The target is a CopG-family ribbon-helix-helix protein from an unclassified Okeania, or possibly one domain of it.

Target sequence: MNKSGQKPHPLQNRKAQISIALTEETLKMLDTFRERKMTPPVTRSEAVDKILRNFIPIYNEMVEGSTIQIIKPDGSTQEISLD

Starting minibinder, 94 residues: SKKLTKEEQEFIAAILALGLALAGGDVTITISGNTITITLKENEEVDEEEIELKKSFFQLALNIAKEIQKDYPNDKFVQFVIKFAEFLIEFYSN

Co-folded model of the target and the binder:
Amino acid sequence: MNKSGQKPHPLQNRKAQISIALTEETLKMLDTFRERKMTPPVTRSEAVDKILRNFIPIYNEMVEGSTIQIIKPDGSTQEISLD
Amino acid sequence: SKKLTKEEQEFIAAILALGLALAGGDVTITISGNTITITLKENEEVDEEEIELKKSFFQLALNIAKEIQKDYPNDKFVQFVIKFAEFLIEFYSN
């Protein structure tokens, strides 16, 4: 096999694996999203990983005193108040 | 291997539904100091059918997060998901 010039990806992620059960409705939404909004289309696992990475910073930064604000397209802001 | 509890699975499902609705470039999340900023972009040439699809995703996230809230009534991230989904439904209804 003459693929000696090709390197493995140097930062191939190794992750702890978990098993989750999703409702049929959630799976349908996941499949619709990964087929329509990702280019090229990705596996269900890759889509889940991308989504979680988008929200992990929010979860990690929700500490006492954090402020959450929304900037609307017109530039105005709205604050989300948490208890 | 580590298995999620039922509550953790439902929590991830709510995050997935909300994330699916938002990952198309409608939202940018920026963190600076103690401020988490969520920036909404204008929809580009989105017809009514796509808007209704997004709203259905937000409604699903809301429903799931409300179910999770029954078991985690003081969880701040669950409160955020509920309030943000409610905001998005209203925003795309006007």

Every structure and every change in binding that follows is a computer's prediction, not an experimental observation.

We begin with Q9N, in the binder's first helix, and it ranks better than the starting design. The original glutamine only grazes the target's Ser19. Asparagine, one methylene shorter, lies against target Ile20 and Ala21 and hydrogen-bonds to the backbone of Ala21. The amide group is the same, so the benefit probably comes from placing it where this target loop can use it. This variant becomes the incumbent, the design on which we build.

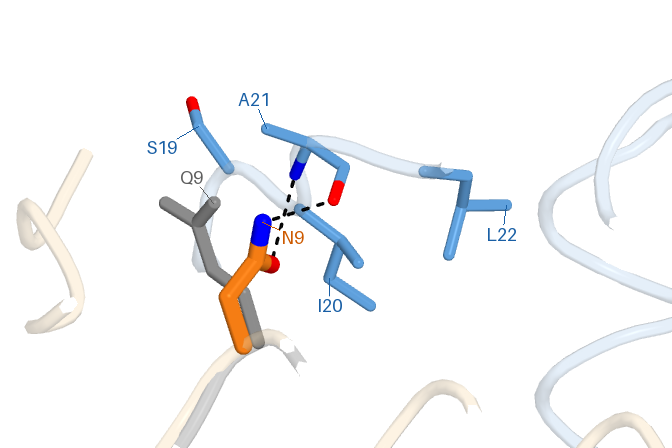
Q9N beside target Ser19, Ile20, Ala21 and Leu22, with the old side chain in gray, the new one in orange and target residues in blue. Dashes in these pictures mark polar contacts in a single prediction; only those that persist from model to model count as bonds in the text.

One turn along the helix, A13E is predicted to be tolerated, with no real change in rank. Alanine hardly reaches target Leu22, whereas glutamate rests against Leu22 and Thr26 and forms hydrogen bonds with Thr26 and with both the side chain and backbone of Thr23. Those bonds may be offset by the cost of taking a carboxylate out of water, or by losses elsewhere, such as the contact of binder Ile38 with target Ile58. The incumbent stays.

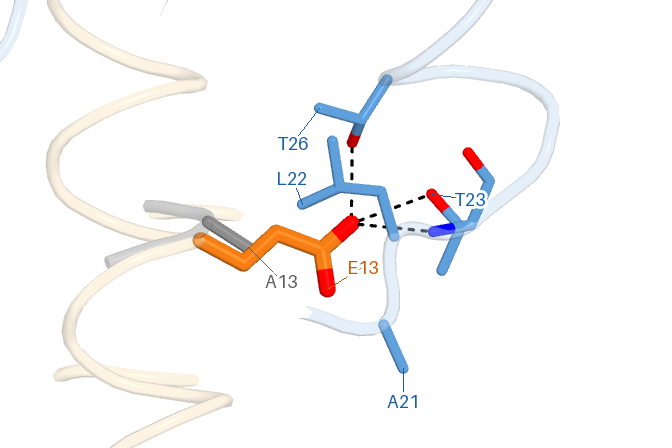
A13E with target Ala21, Leu22, Thr23 and Thr26.

V81S, in the third helix, ranks worse. Neither valine nor serine has a lasting contact with the target, so there is no direct explanation at the interface. Elsewhere, binder Leu16 loses target Leu22, and binder Ile38 loses target Ile58. A small polar residue may support the binder's own fold less well, though that is an inference. We keep valine.

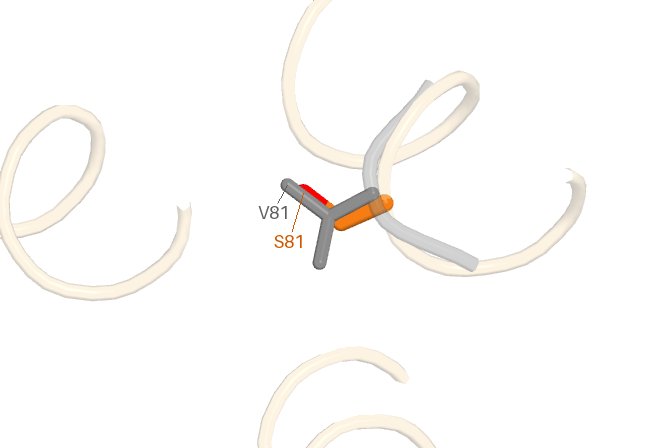
V81S, with no target residue near enough to be drawn.

With K83T, on the same helix, predicted affinity falls. The binder's lysine lies along target Ile80 and Ser81 and hydrogen-bonds to the Ser81 backbone. Threonine retains only the contact with Ile80. Lysine offers a long hydrocarbon stem with a hydrogen-bond donor at the tip, and a short, branched side chain apparently cannot do both jobs here. Lysine stays.

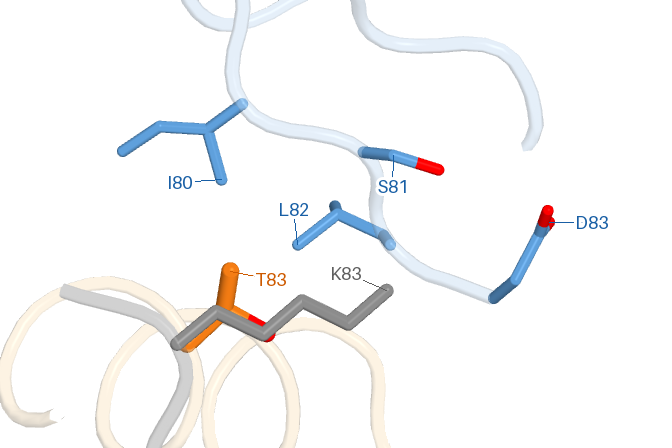
K83T beside target Ile80, Ser81, Leu82 and Asp83.

Next is F77T, earlier in the third helix, and it brings a large predicted loss. In the incumbent, the phenylalanine ring sits among Phe55, Ile58 and Tyr59 on a target helix. With threonine, the model cannot place the binder reliably, so we have no new contacts to interpret. The likely lesson is that this hydrophobic patch needs a sizeable nonpolar partner. The mutation is dropped.

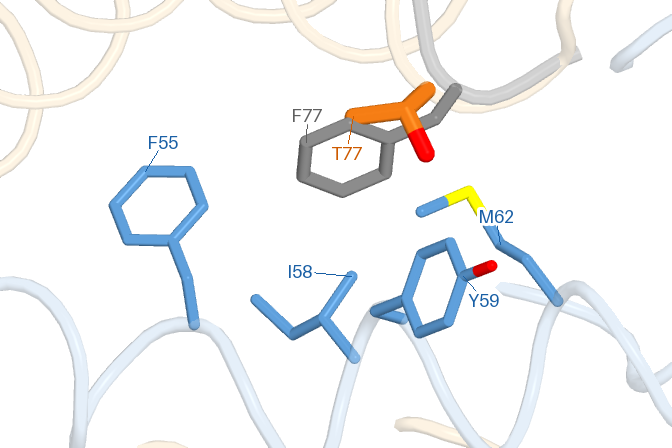
F77T with target Phe55, Ile58, Tyr59 and Met62.

Back in the first helix, G19I ranks far worse than the incumbent. Glycine makes only glancing contact with target Ile51 and Phe55, which might look like a gap waiting to be filled. Yet isoleucine leaves the complex without a trustworthy predicted arrangement. Perhaps the helices approach too closely here to admit a branched side chain. We retain glycine.

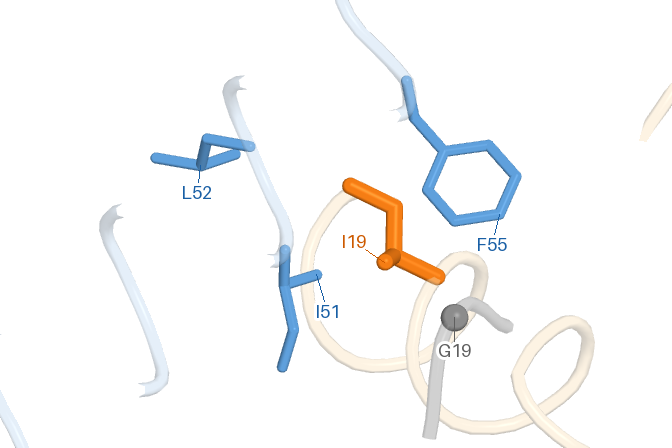
G19I near target Ile51, Leu52 and Phe55.

Now F11Y, L18V and G24M arrive together in the first helix, and the combination is predicted to be advantageous. Binder Phe11 has no stable partner on the target, but tyrosine, with its added hydroxyl, touches and hydrogen-bonds to target Tyr59. Valine at 18 preserves leucine's contact with target Phe55. At 24, where glycine has no consistent contact, methionine extends to target Phe33 and Lys37, a reasonable match for an aromatic ring and a lysine's hydrocarbon stem. We cannot divide the credit among these mutations, and all three enter the incumbent.

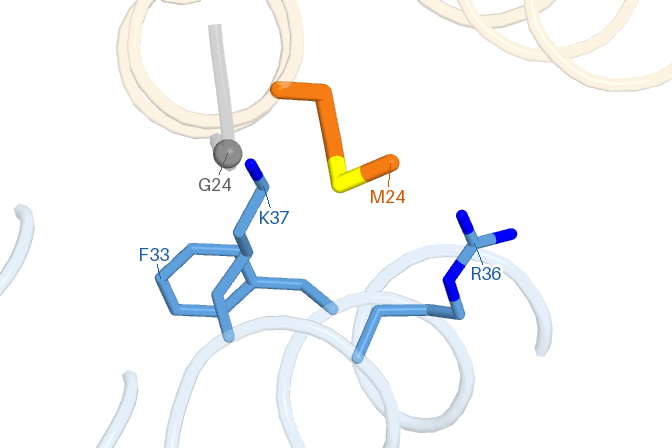
G24M with target Phe33, Arg36 and Lys37, the old binder superimposed on the new pose.

Q79K, in the third helix, leaves the ranking essentially unchanged. Glutamine contacts the target's terminal Asp83 and hydrogen-bonds to its backbone, while lysine does the same with neighboring Leu82. Binder Phe80 also loses touch with target Ile80. It looks like an even trade of one backbone partner for another, with no evident reward for the positive charge. The incumbent keeps glutamine.

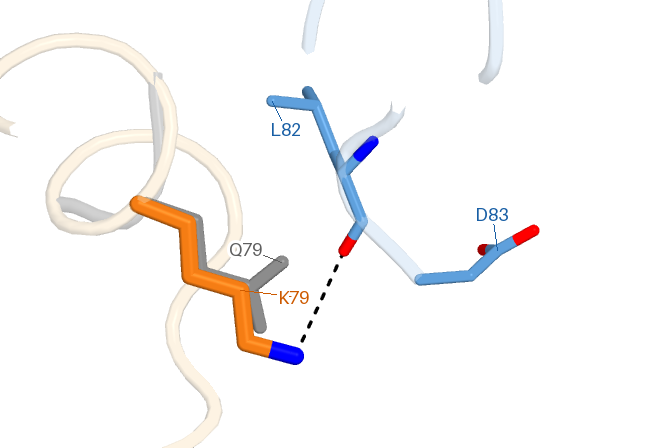
Q79K next to target Leu82 and Asp83.

The variant combining L4Y, L16M and F87L is predicted to bind worse. In the binder's opening loop, either residue at 4 merely skims the target around Ile18 and Ser19. In the first helix, methionine at 16 keeps target Leu22 and Val48 but exchanges Ile51 for Leu30. In the third, leucine at 87 holds target Ile70 and Gln78 but misses Lys72, which the larger ring reaches. Binder Tyr11 and Ile15 also lose target Tyr59. Any of these changes could contribute, and none of the mutations is retained.

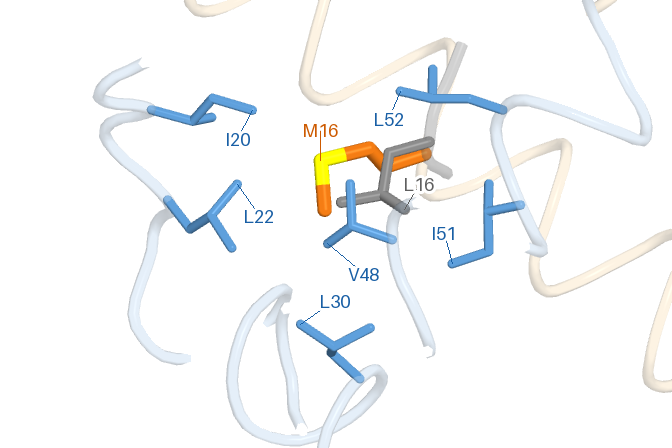
L16M among target Ile20, Leu22, Leu30, Val48, Ile51 and Leu52.

A13E comes up again, now on the incumbent carrying Tyr11, Val18 and Met24, and this time it gives a predicted gain. As before, a faint contact with target Leu22 gives way to close contact with Leu22 and Thr26 and hydrogen bonds to Thr23 and Thr26. Those local contacts cannot explain why the outcomes differ. This time, however, nothing is lost elsewhere, so the altered helix may accommodate glutamate more easily. A mutation's value can depend on its background. Glu13 is carried forward.

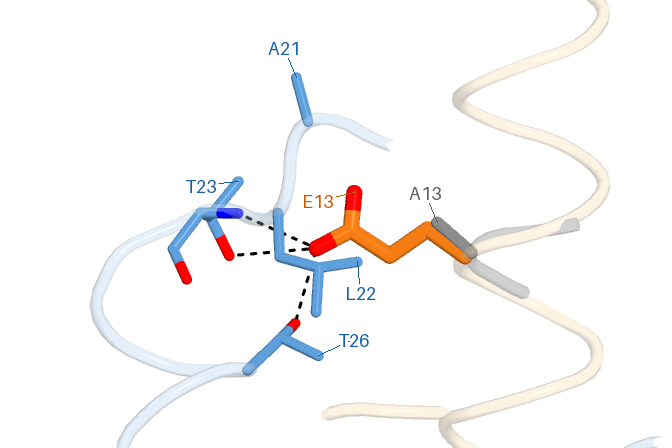
A13E beside target Ala21, Leu22, Thr23 and Thr26.

A23L, near the end of the first helix, is predicted to be damaging. Both alanine and leucine touch target Phe33, so the extra bulk finds no new partner. Meanwhile, although binder Ile12 picks up target Leu52, binder Ile15, Val18 and Phe77 all lose target Phe55. The larger side chain plausibly shifts the binder away from that ring. Alanine remains.

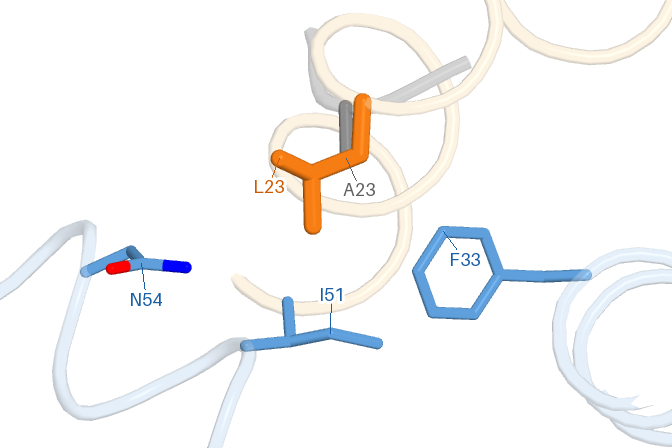
A23L with target Phe33, Ile51 and Asn54.

Take I15R, L20A and F57L together, and predicted affinity falls sharply. Binder Ile15 nestles against target Leu52, Phe55 and Tyr59, which arginine only brushes. Binder Leu20 spans target Met29, Leu30, Phe33 and Ile51, while alanine reaches just Met29. In the second helix, leucine at 57 keeps target Met29 but gives up Thr32. Bringing a charge to a nonpolar surface while removing hydrophobic bulk probably explains the loss, though we cannot single out one mutation. The incumbent stands.

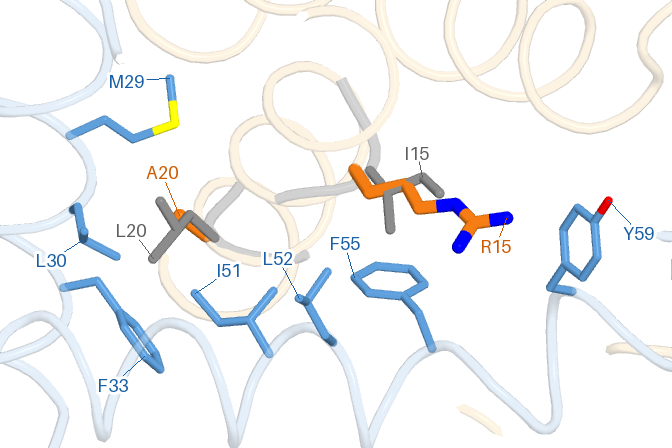
L20A and I15R with target Met29, Leu30, Phe33, Ile51, Leu52, Phe55 and Tyr59.

In the third helix, F80Q is predicted to bind better. Phenylalanine contacts target Met62, Ile68 and Leu82. Glutamine keeps all of them, adds Gly65 and hydrogen-bonds to the backbone of Ser66. This site borders a target loop, and it seems to suit a side chain that can lie against nonpolar neighbors while offering an amide to the main chain. The gain comes even though binder Tyr11 loses its hydrogen bond to target Tyr59. Gln80 joins the incumbent.

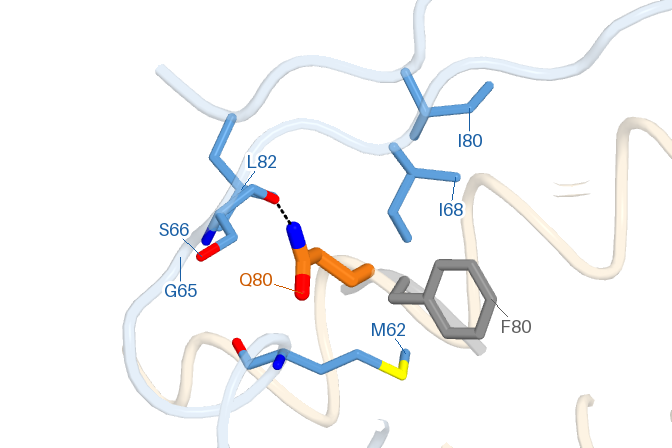
F80Q among target Met62, Gly65, Ser66, Ile68, Ile80 and Leu82.

With the pair I12L and L60S, predicted affinity rises. At 12, in the first helix, leucine meets target Ile20 just as isoleucine does. At 60, in the second helix, the old leucine leans on target Glu25, Thr26 and Met29, whereas serine keeps Met29 and hydrogen-bonds to Glu25. A hydroxyl is plausibly the better neighbor for that carboxylate. Binder Ala17 and Leu20 also gain contact with target Met29, and the bond from binder Tyr11 to target Tyr59 returns. Neither mutation is tested alone, and both go forward.

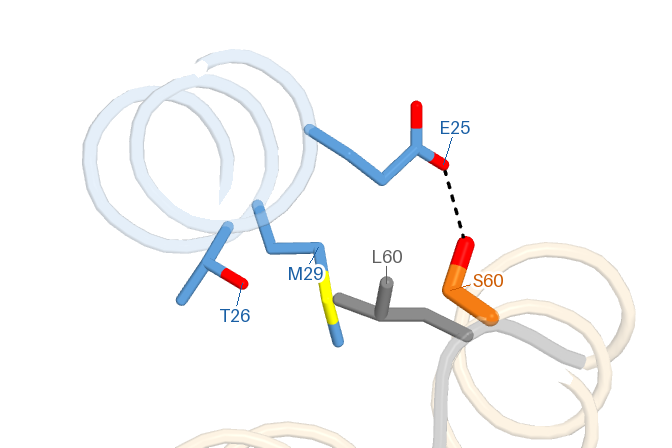
L60S beside target Glu25, Thr26 and Met29.

L20Y, in the first helix, is predicted to be severely damaging. Tyrosine keeps leucine's contacts with target Leu30, Phe33 and Ile51, loses Met29, and adds hydrogen bonds to the backbone of Ala47 and Val48. Around it, binder Leu16 loses target Ile51, and binder Tyr11 loses its bond to target Tyr59. The ring may be too bulky, or its hydroxyl too costly to bury, for the new bonds to compensate. We keep leucine.

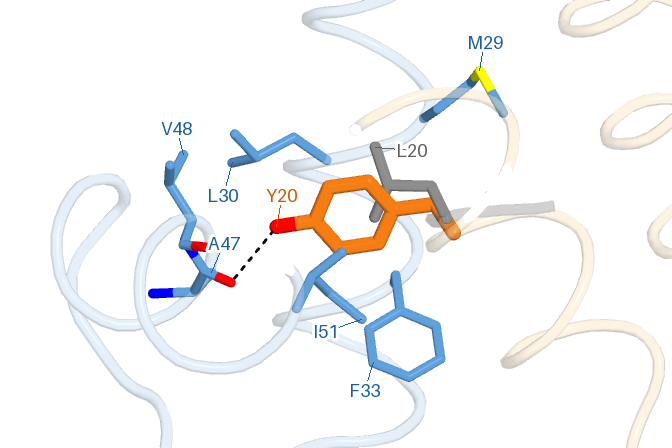
L20Y with target Met29, Leu30, Phe33, Ala47, Val48 and Ile51.

The second-helix mutation I64S ranks about level with the incumbent. Isoleucine is only just within reach of target Thr26, and serine makes no persistent contact at all. The position appears peripheral enough that removing its hydrophobic bulk matters little. The incumbent is unchanged.

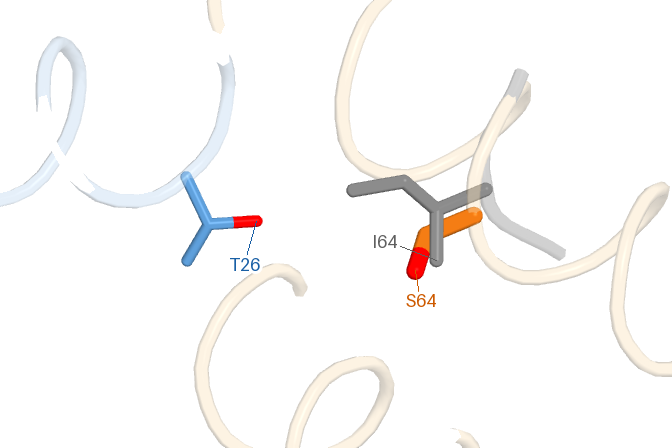
I64S near target Thr26.

Combining V18G in the first helix with Q80E in the third produces a large predicted loss. Glycine all but gives up valine's contact with target Phe55, and it also tends to destabilize helices. Glutamate still meets target Met62, Ile68 and Leu82 but lacks glutamine's bond to the Ser66 backbone. That fits the chemistry, since a carboxylate cannot donate a hydrogen bond and brings a charge among nonpolar residues. Either mutation or both could be responsible, and neither is kept.

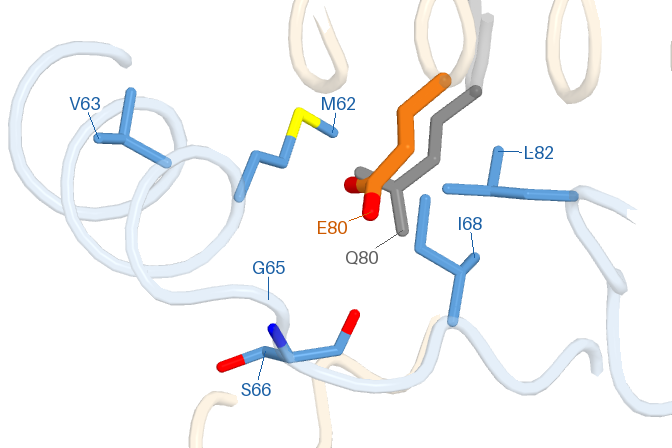
Q80E among target Met62, Val63, Gly65, Ser66, Ile68 and Leu82.

M24K, at the end of the first helix, ranks worse. Methionine lies against target Phe33 and Lys37, whereas lysine puts a positive charge close to target Arg36 and Lys37. The salt bridge between binder Glu50 and target Lys37 also disappears. Repulsion between like charges is the natural reading, and methionine stays.

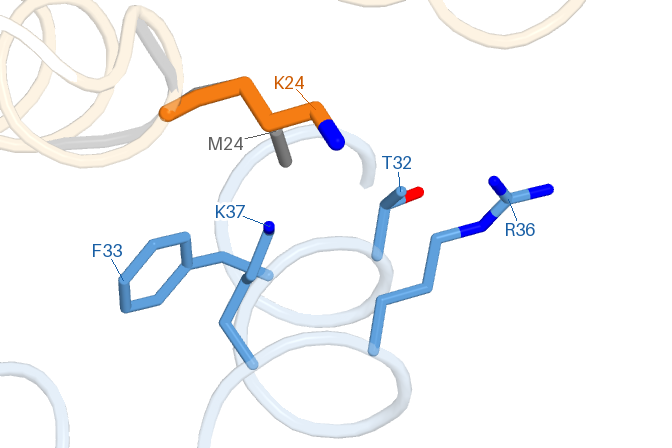
M24K with target Thr32, Phe33, Arg36 and Lys37.

The best design overall is therefore the incumbent carrying Q9N, F11Y, I12L, A13E, L18V, G24M, L60S and F80Q. It ranks far better than the start, and its interface is predicted with confidence.

Final sequence: SKKLTKEENEYLEAILAVGLALAMGDVTITISGNTITITLKENEEVDEEEIELKKSFFQSALNIAKEIQKDYPNDKFVQQVIKFAEFLIEFYSN

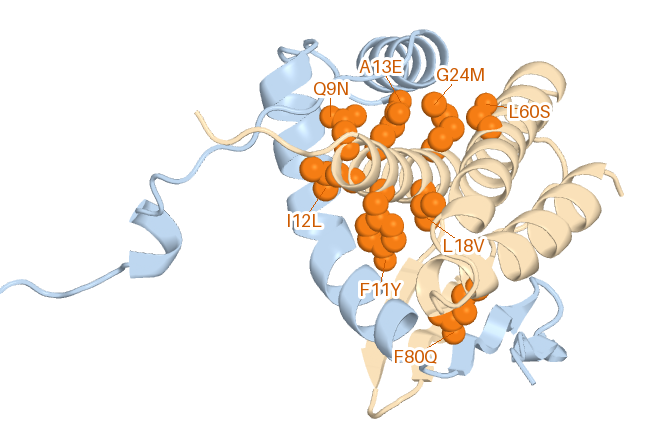
The whole final complex, with the target in pale blue, the binder in pale orange and side chains that differ from the start as orange spheres.

So what does this target want from a binder? The predictions favor a closely fitted hydrophobic face against its helices. Binder Leu20 sits among target Met29, Leu30, Phe33 and Ile51, where neither tyrosine nor the combination containing alanine does as well. Binder Phe77 supplies a large ring against target Phe55 and Tyr59, and binder Ile15, Leu16, Val18 and Phe57 extend the nonpolar surface. Small residues belong to that fit too, with glycine favored at binder position 19 and alanine at 23. Alongside, the binder's second strand, through Ile36, Ile38 and Leu40, pairs backbone to backbone with target Thr67, Gln69 and Ile71, although no variant tests that pairing.

Around this core, the predictions favor polar side chains that reach a specific partner: binder Asn9 for the backbone of target Ala21, binder Glu13 for target Thr23 and Thr26 in a suitable background, and binder Gln80 for the backbone of target Ser66. The long binder Lys83 suits the target's tail. Binder Tyr11, Met24 and Ser60 also find partners, but each is introduced only as part of a combination.

The predictions argue against crowding binder positions 19, 20 and 23, putting short polar residues at 77, 81 or 83, and placing a positive charge beside target Arg36 and Lys37. Charges at binder positions 15 and 80 are suspect as well, on the weaker evidence of combined mutations. New hydrogen bonds appear to help most when the hydrophobic fit around them survives.